The binder covers a surface of strands, loops and helices on the T6SS immunity protein Tdi1 C-terminal domain-containing protein from Chitinophaga. Hydrophobic side chains lie among acidic and other polar groups on this part of the target.

Target sequence: MEKFLTVHPEWKTYAEDIQIPAGAAVPPDMRETLQGRKVTGYNKGFVTLVNPVDYNDVLELWNLPPKQCFPFLKFAFGQLIFFHDTKFRIMDPVINVVEIIGDDDDFNYIMNDLVIDEGMLIDNLLMDLYQQTVDTLGAPELDECYAFVPALAMGGDKDINNIQRVKYKEQLIILSQL

The starting design is a helical minibinder of 71 residues: SIAKELKKAQLKLKAAIETLRLKREKGLSREEAEALIKKVFKEVDEGDIDEDELREFLYKYHAEVIEMFGR

The two are predicted to dock like this:
């Protein structure tokens, strides 16, 4: 996580522990790095290291099998990076996709290259829009995210004036019905 | 149209993922990868490439980007 911290400095440590289920089929380096850490916000809440068991309902809304998917990164706009079935994947509710982002040996690549890449951060993870709005809207709580209202799927624009701070599960229910 | 803009955003995510994979495979610098992704995003915005063409486009133009940086 060394390069990760240069881009995403530690911001807030929560009381909750990260607990990857003992039978979870996750890469050894992922388990070694994450197991027993605290849920932690980075980069003023732009990215959070999360406890995978908290996201079962979210995964179900996106037709993902909750007991087989192990989320570990959540971004302010609701993107969720998780491990499932030998692959690292991203669920992006802003643009309504689930994409493979790596193989089972790519944990360090994801943490130290992919999520620190300027193009990925600005154009896909929307870090510049977050930076423009976080002082006004406040960092989202663990159960919140930023969202465009109206959603892009309904004709909304990626416009700073259209960003709202919303409840994560409620927003994903809305987006899953589009 | 709404559907067309959403598809462009989806393709840009795939482009970023594939560019970063290519960066690692070909040893591109940070600056070279940035130049490549700007080129890909322009083609996506103009409607000149689709999902099936994306990987072929990236392989075709990475050598041009390397040459542009004097390597």
């Amino acid at each position: 996580m060394e390069k990760f911290l240069t881009v995403h400095p530690e911001w807030k440590t929560y009381a909750e522990d990260i607990q990857i289920p003992a039978g979870a089929a996750v890469p050894p380096d992922m388990r070694e790095t994450l197991q027993g850490r605290k849920v932690t916000g980075y980069n003023k809440g732009f990215v959070t290291l999360v406890n995978p068991v908290d996201y079962n309902d979210v995964l179900e809304l996106w037709n993902l099998p909750p007991k087989q998917c192990f989320p570990f990164l959540k971004f302010a706009f609701g993107q969720l990076i998780f491990f499932h079935d030998t692959k690292f994947r991203i669920m992006d509710p802003v643009i309504n996709v689930v994409e493979i982002i790596g193989d089972d040996d790519d944990f360090n690549y994801i943490m130290n290259d992919l999520v620190i890449d300027e193009g990925m951060l600005i154009d896909n993870l929307l870090m510049d829009l977050y930076q423009q709005t976080v002082d006004t809207l406040g960092a989202p709580e663990l159960d919140e995210c930023y969202a465009f209202v109206p959603a892009l799927a309904m004709g909304g624009d990626k416009d700073i004036n259209n960003i709202q701070r919303v409840k994560y599960k409620e927003q994903l229910i809305i987006l899953s019905q589009l | 149209s709404i559907a067309k803009e959403l598809k462009k955003a989806q393709l840009k995510l795939k482009a970023a993922i594939e560019t970063l994979r290519l960066k690692r495979e070909k040893g591109l610098s940070r600056e070279e990868a940035e130049a490549l992704i700007k080129k890909v995003f322009k083609e996506v915005d103009e409607g000149d490439i689709d999902e099936d063409e994306l990987r072929e486009f990236l392989y075709k133009y990475h050598a041009e980007v390397i040459e542009m940086f004097g390597r």

All structures here are models, and the effect of each swap on binding is computed rather than measured. Each variant is made from, and compared with, the best design so far, called the working design.

## Variant 1: E51→D

What does E51→D do in the binder's third helix? Computed binding goes down sharply. E51 has no stable contact with the target, and with the shorter aspartate the binder cannot be placed reliably. The contacts do not explain this loss.

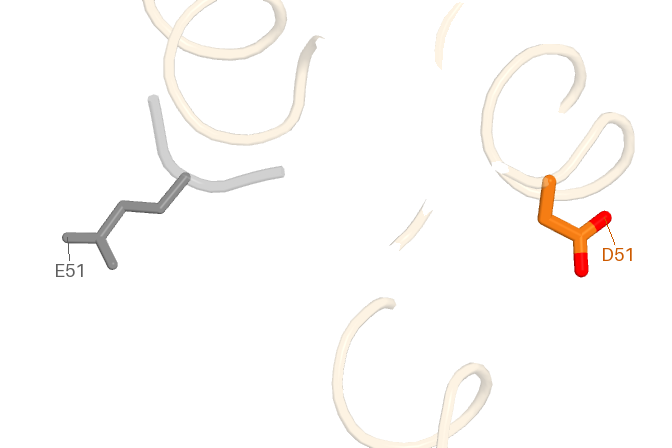
E51→D is overlaid on the earlier pose, with the old side chain gray and the new one orange; target residues, blue in other close-ups, are too distant to appear. Each close-up shows one of several predicted models, with close polar atoms joined by dashes; some don't hold up in repeat predictions, and the text doesn't count them.

## Variant 2: Q10→F

How does Q10→F in the first helix fare? Predicted affinity decreases greatly. Glutamine hydrogen-bonds to the backbone of target I95 and rests against I95 and V97. Phenylalanine instead meets target V97 and E99 in a shifted pose, where binder L13 loses target I95 and binder R24 stops packing against target Y109. The ring cannot replace the hydrogen bond, which probably helps position the helix.

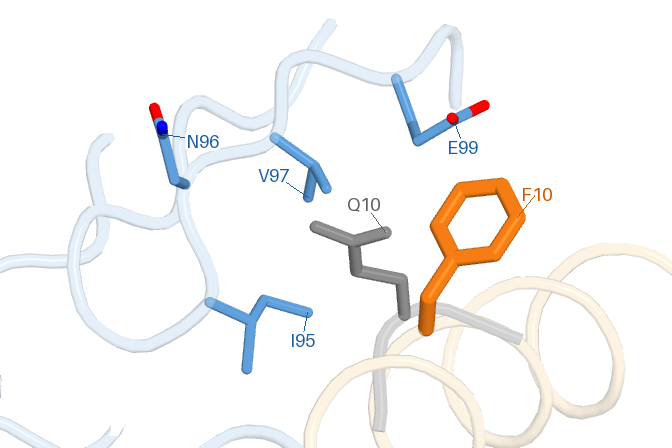
Q10→F is shown with target I95, N96, V97 and E99.

## Variant 3: R21→M

What follows from R21→M, farther along that helix? The variant is predicted to bind much more weakly. Arginine only grazes target I101 and Y109, yet methionine leaves the binder's placement uncertain. Losing a positive charge near an acidic surface may matter.

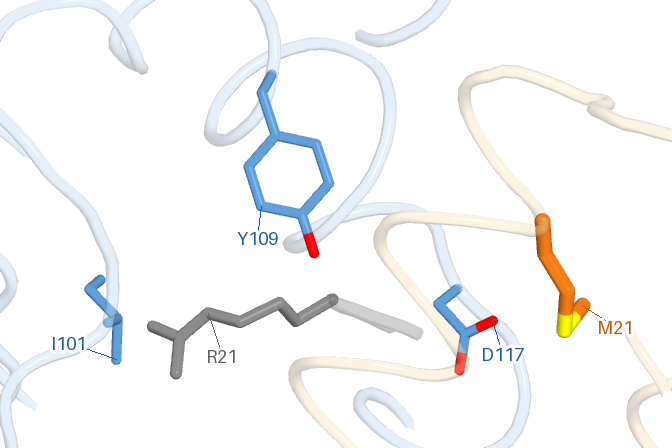
R21→M is overlaid on the earlier pose beside target I101, Y109 and D117.

## Variant 4: K12→E

What happens when K12→E reverses a charge on the first helix? Computed binding goes down steeply. Lysine just brushes target N124, and the variant has no dependable pose. So light a contact explains little, though the acidic target may repel glutamate.

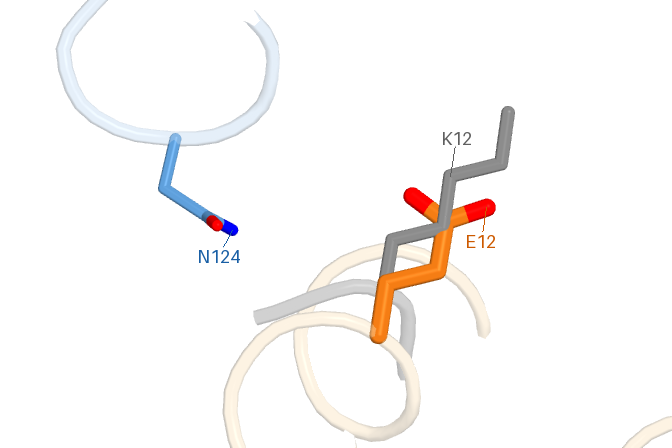
K12→E appears beside target N124.

## Variant 5: A9→I

How does the added bulk of A9→I affect the first helix's fit? Predicted affinity decreases sharply. Alanine sits against target I95, whereas isoleucine yields no convincing complex. A branched side chain may be too large for this close approach.

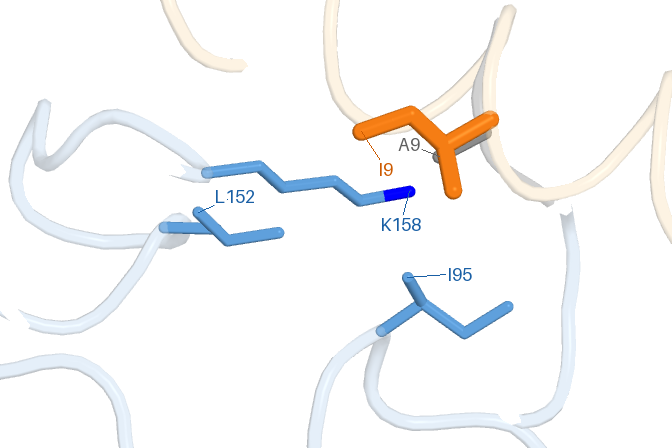
A9→I is laid onto the earlier pose near target I95, L152 and K158.

## Variant 6: K14→N

What does K14→N change in the first helix? Computed binding goes far down. Lysine lies against target E99 and forms a salt bridge with it. Short, neutral asparagine cannot supply that charge pair, a likely reason the binder's position becomes uncertain.

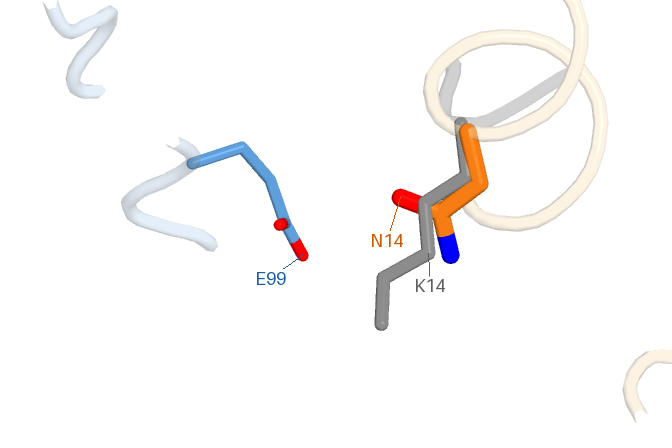
K14→N is shown with target E99.

## Variant 7: R21→Y

How does an aromatic swap, R21→Y, turn out? The binder is expected to bind far more weakly. Arginine's faint contacts with target I101 and Y109 give way to an unreliable pose. Tyrosine and methionine both remove the charge, which suggests an electrostatic role without establishing it.

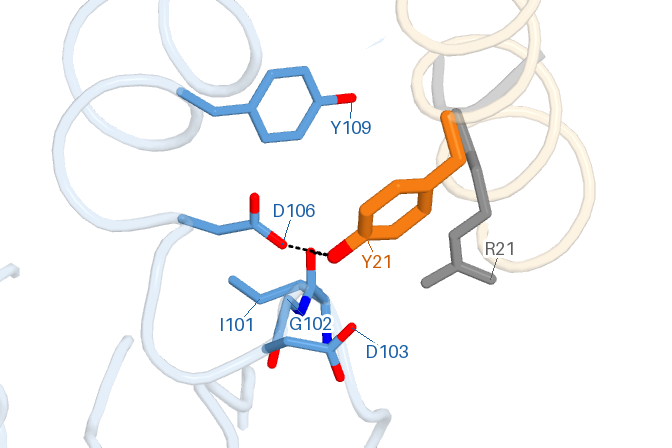
R21→Y appears with target I101, G102, D103, D106 and Y109.

## Variant 8: R24→L

What comes of R24→L, late in the first helix? Predicted affinity decreases by a wide margin. Arginine makes a salt bridge to target D106 and leans on Y109, while the leucine variant cannot be positioned with confidence. Leucine offers hydrophobic surface but no charge, so the missing bridge is a plausible cause.

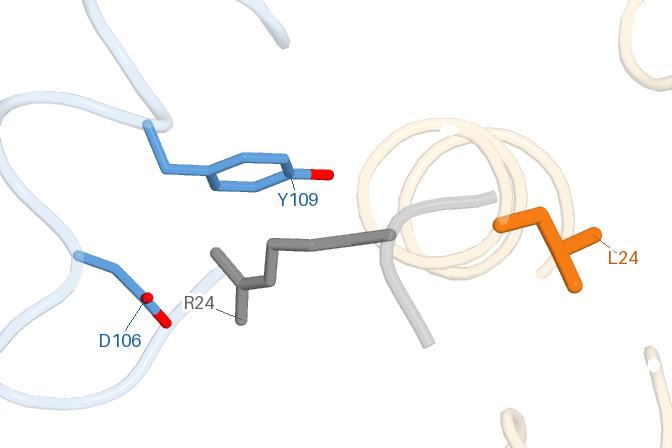
R24→L is overlaid on the earlier pose beside target D106 and Y109.

## Variant 9: I2→P

What is the effect of I2→P at the start of the first helix? Computed binding goes up, and the swap enters the working design. Isoleucine touches A153 and G155 in a target loop, and proline keeps the G155 contact. The contacts alone do not explain the gain. Proline often suits a helix's first turn, and its rigid ring may steady this end.

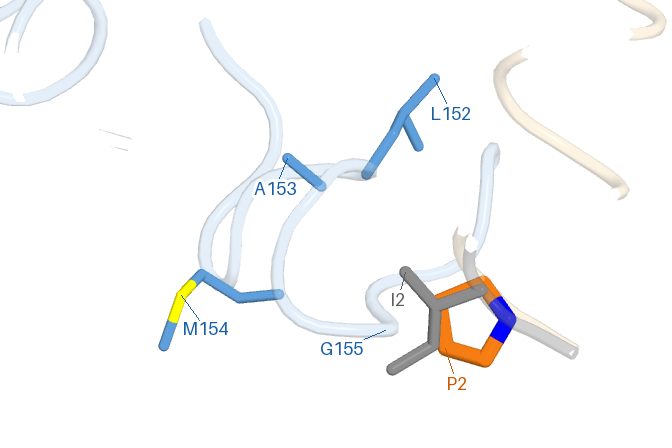
I2→P is shown with target L152, A153, M154 and G155.

## Variant 10: L6→R

With P2 in place, how does L6→R fare one turn along? This variant is predicted to bind much more weakly. Leucine nestles against target I95 and A153, whereas arginine only skims L152 and A153. A charged side chain seems poorly suited to this nonpolar patch.

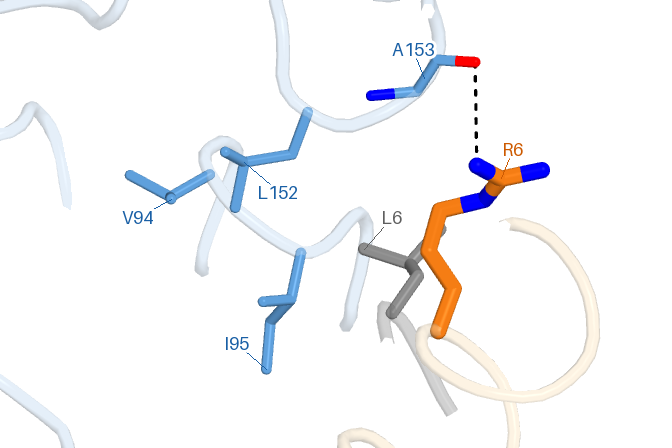
L6→R appears with target V94, I95, L152 and A153.

## Variant 11: R24→Y

What does R24→Y do? Computed binding goes down heavily. Arginine engages target D106 and Y109, but no trustworthy pose emerges with tyrosine. Although a ring could in principle stack on Y109, tyrosine, like leucine, cannot form the salt bridge, which again points to charge.

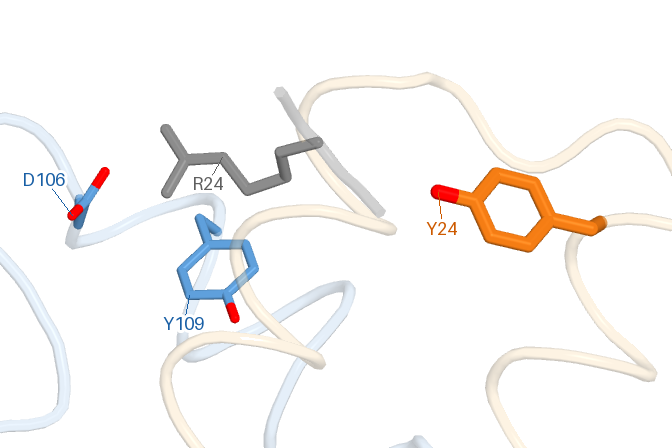
R24→Y is laid onto the earlier pose near target D106 and Y109.

## Variant 12: P2→V

How does P2→V compare with the working design? Predicted affinity decreases, so proline stays. Valine keeps the contact with target G155 and regains A153, much like the original isoleucine. Both branched residues trail proline, suggesting that backbone shape matters more here than touching A153.

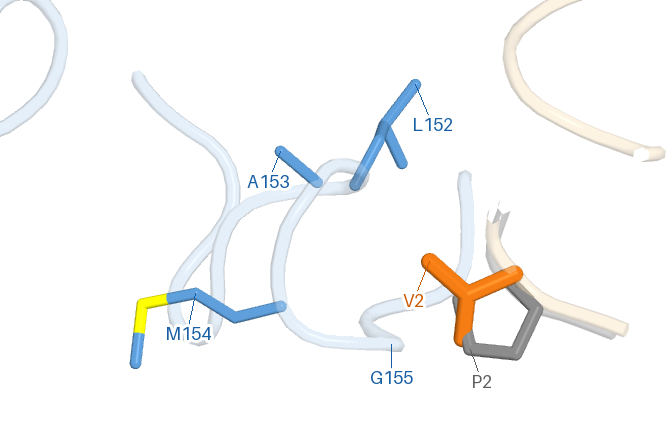
P2→V is shown with target L152, A153, M154 and G155.

## Variant 13: L13→H

What happens with L13→H in the middle of the first helix? Computed binding goes down sharply. Leucine contacts target I95, M120 and N124, and its backbone hydrogen-bonds to N124. The variant adopts a different pose, with histidine against target V149, P150, A151, I174 and L178, hydrogen-bonded to Q171 and the A151 backbone. The polar ring probably fits the original, largely hydrophobic site poorly.

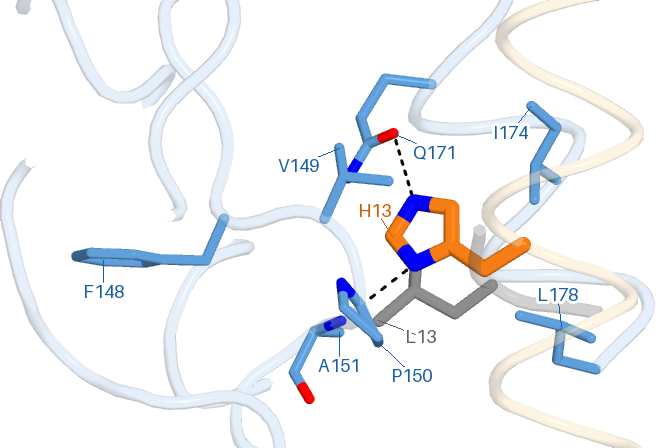
L13→H is shown with the old binder laid onto the new pose, near target residues including V149, A151, Q171 and I174.

## Variant 14: I17→N

What does I17→N do one turn later? Predicted affinity decreases greatly. Isoleucine lies against E99 and I101 on a target strand, while asparagine leaves the pose in doubt. An amide is likely a poor substitute for hydrocarbon packing here.

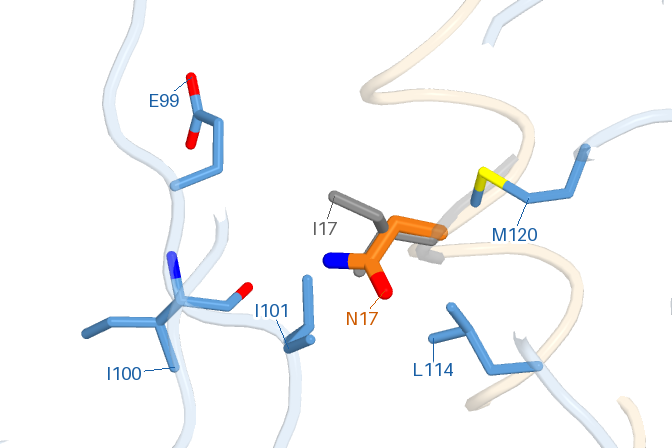
I17→N is overlaid on the earlier pose near target E99, I100, I101, L114 and M120.

## Variant 15: I17→A

And the nonpolar alternative, I17→A? The design is predicted to bind far more weakly. It has no reliable placement, and alanine is probably too short to reach target E99 and I101 as isoleucine does. Together, the swaps at this position suggest a need for both bulk and hydrophobicity.

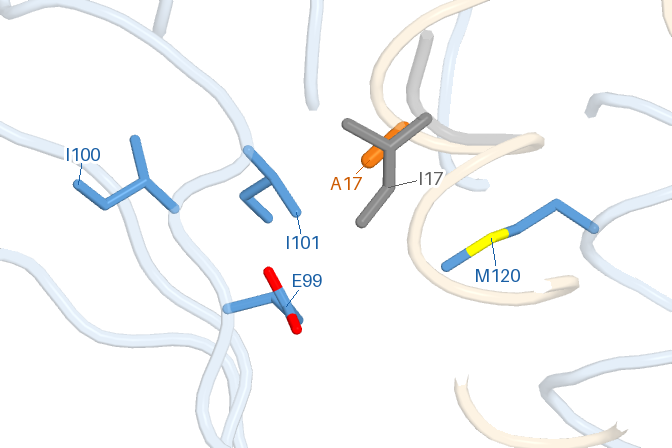
I17→A appears with target E99, I100, I101 and M120.

## Variant 16: A16→S

What results from A16→S in the first helix? The variant is predicted to bind much more tightly and becomes the working design. Alanine hardly reaches target M120 and N124, whereas serine hydrogen-bonds to N124. Its small hydroxyl seems to supply a polar partner without crowding.

Other changes may contribute. Binder Q10 gains a hydrogen bond to the backbone of target N96, and binder L20 picks up target M120 as binder L13 loses it. Binder E51 also comes near the like-charged target E99, a possible cost.

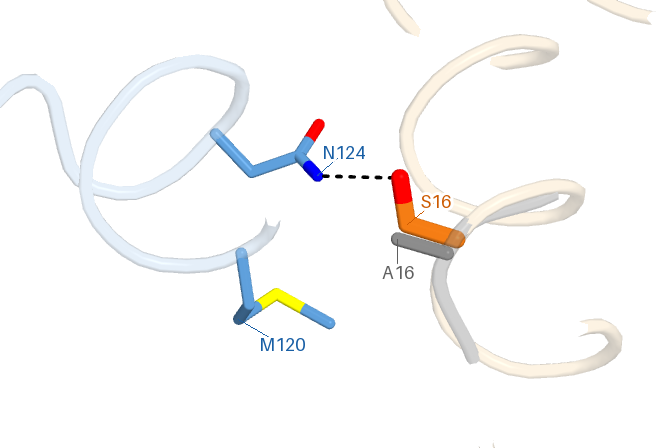
A16→S is shown with target M120 and N124.

## Variant 17: I37→R

How does I37→R in the second helix fare? Computed binding goes down steeply. Isoleucine has no lasting target contact, while arginine touches target I100 and forms a salt bridge with D103, but also approaches the positive K87.

The pose shifts, bringing binder L6, A9 and L13 against target L152, V97 and I90, respectively. Binder P2 loses target M154 and G155, both of which it touches in the working design, and binder A9 loses target I95. Repulsion and displacement apparently outweigh the new contacts.

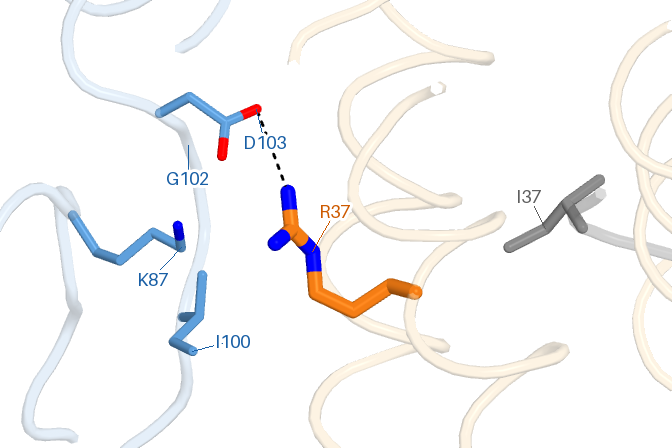
I37→R is shown with the old binder laid onto the new pose, beside target K87, I100, G102 and D103.

## What the predictions favor

The best design carries I2→P/A16→S and is predicted to bind far more tightly than the starting design, with a confidently modelled interface.

Final sequence: SPAKELKKAQLKLKASIETLRLKREKGLSREEAEALIKKVFKEVDEGDIDEDELREFLYKYHAEVIEMFGR

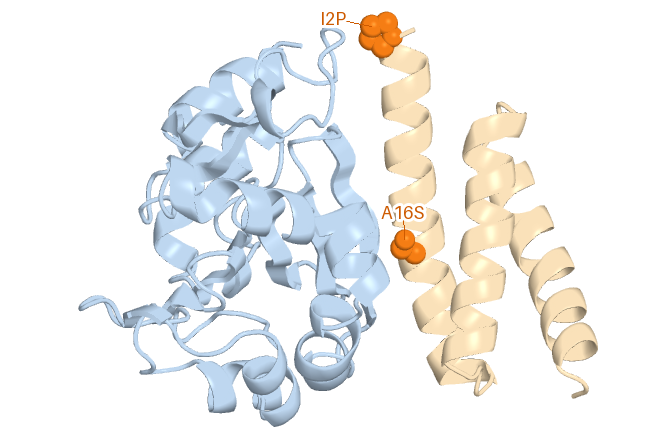
The final complex has the target in pale blue and the binder in pale orange, with the side chains from I2→P/A16→S as orange spheres.

The predictions favor an interface carried mainly by the binder's first helix, with F41 of the second resting on target D123. Along its nonpolar face, binder L6, a small A9 and L13 gather around target I95, and a bulky, hydrophobic I17 meets target E99 and I101. Binder L20 covers target L114, D117 and M120, though neither it nor F41 is tested by a swap.

Around that face, the models favor well-placed polar groups on the binder: glutamine at 10 for the backbone of target I95 and N96, serine at 16 for target N124, and positive side chains at 14 and 24 for target E99 and D106. Proline is the preferred residue of those tried at 2, beside target M154 and G155.

They disfavor polar or charged swaps at binder positions 6, 13 and 17, extra bulk at 9, too little at 17, phenylalanine at 10, and loss of either salt bridge. They also favor keeping binder K12, R21, I37 and E51: although these residues make little or no direct contact, every swap tried there greatly decreases predicted affinity.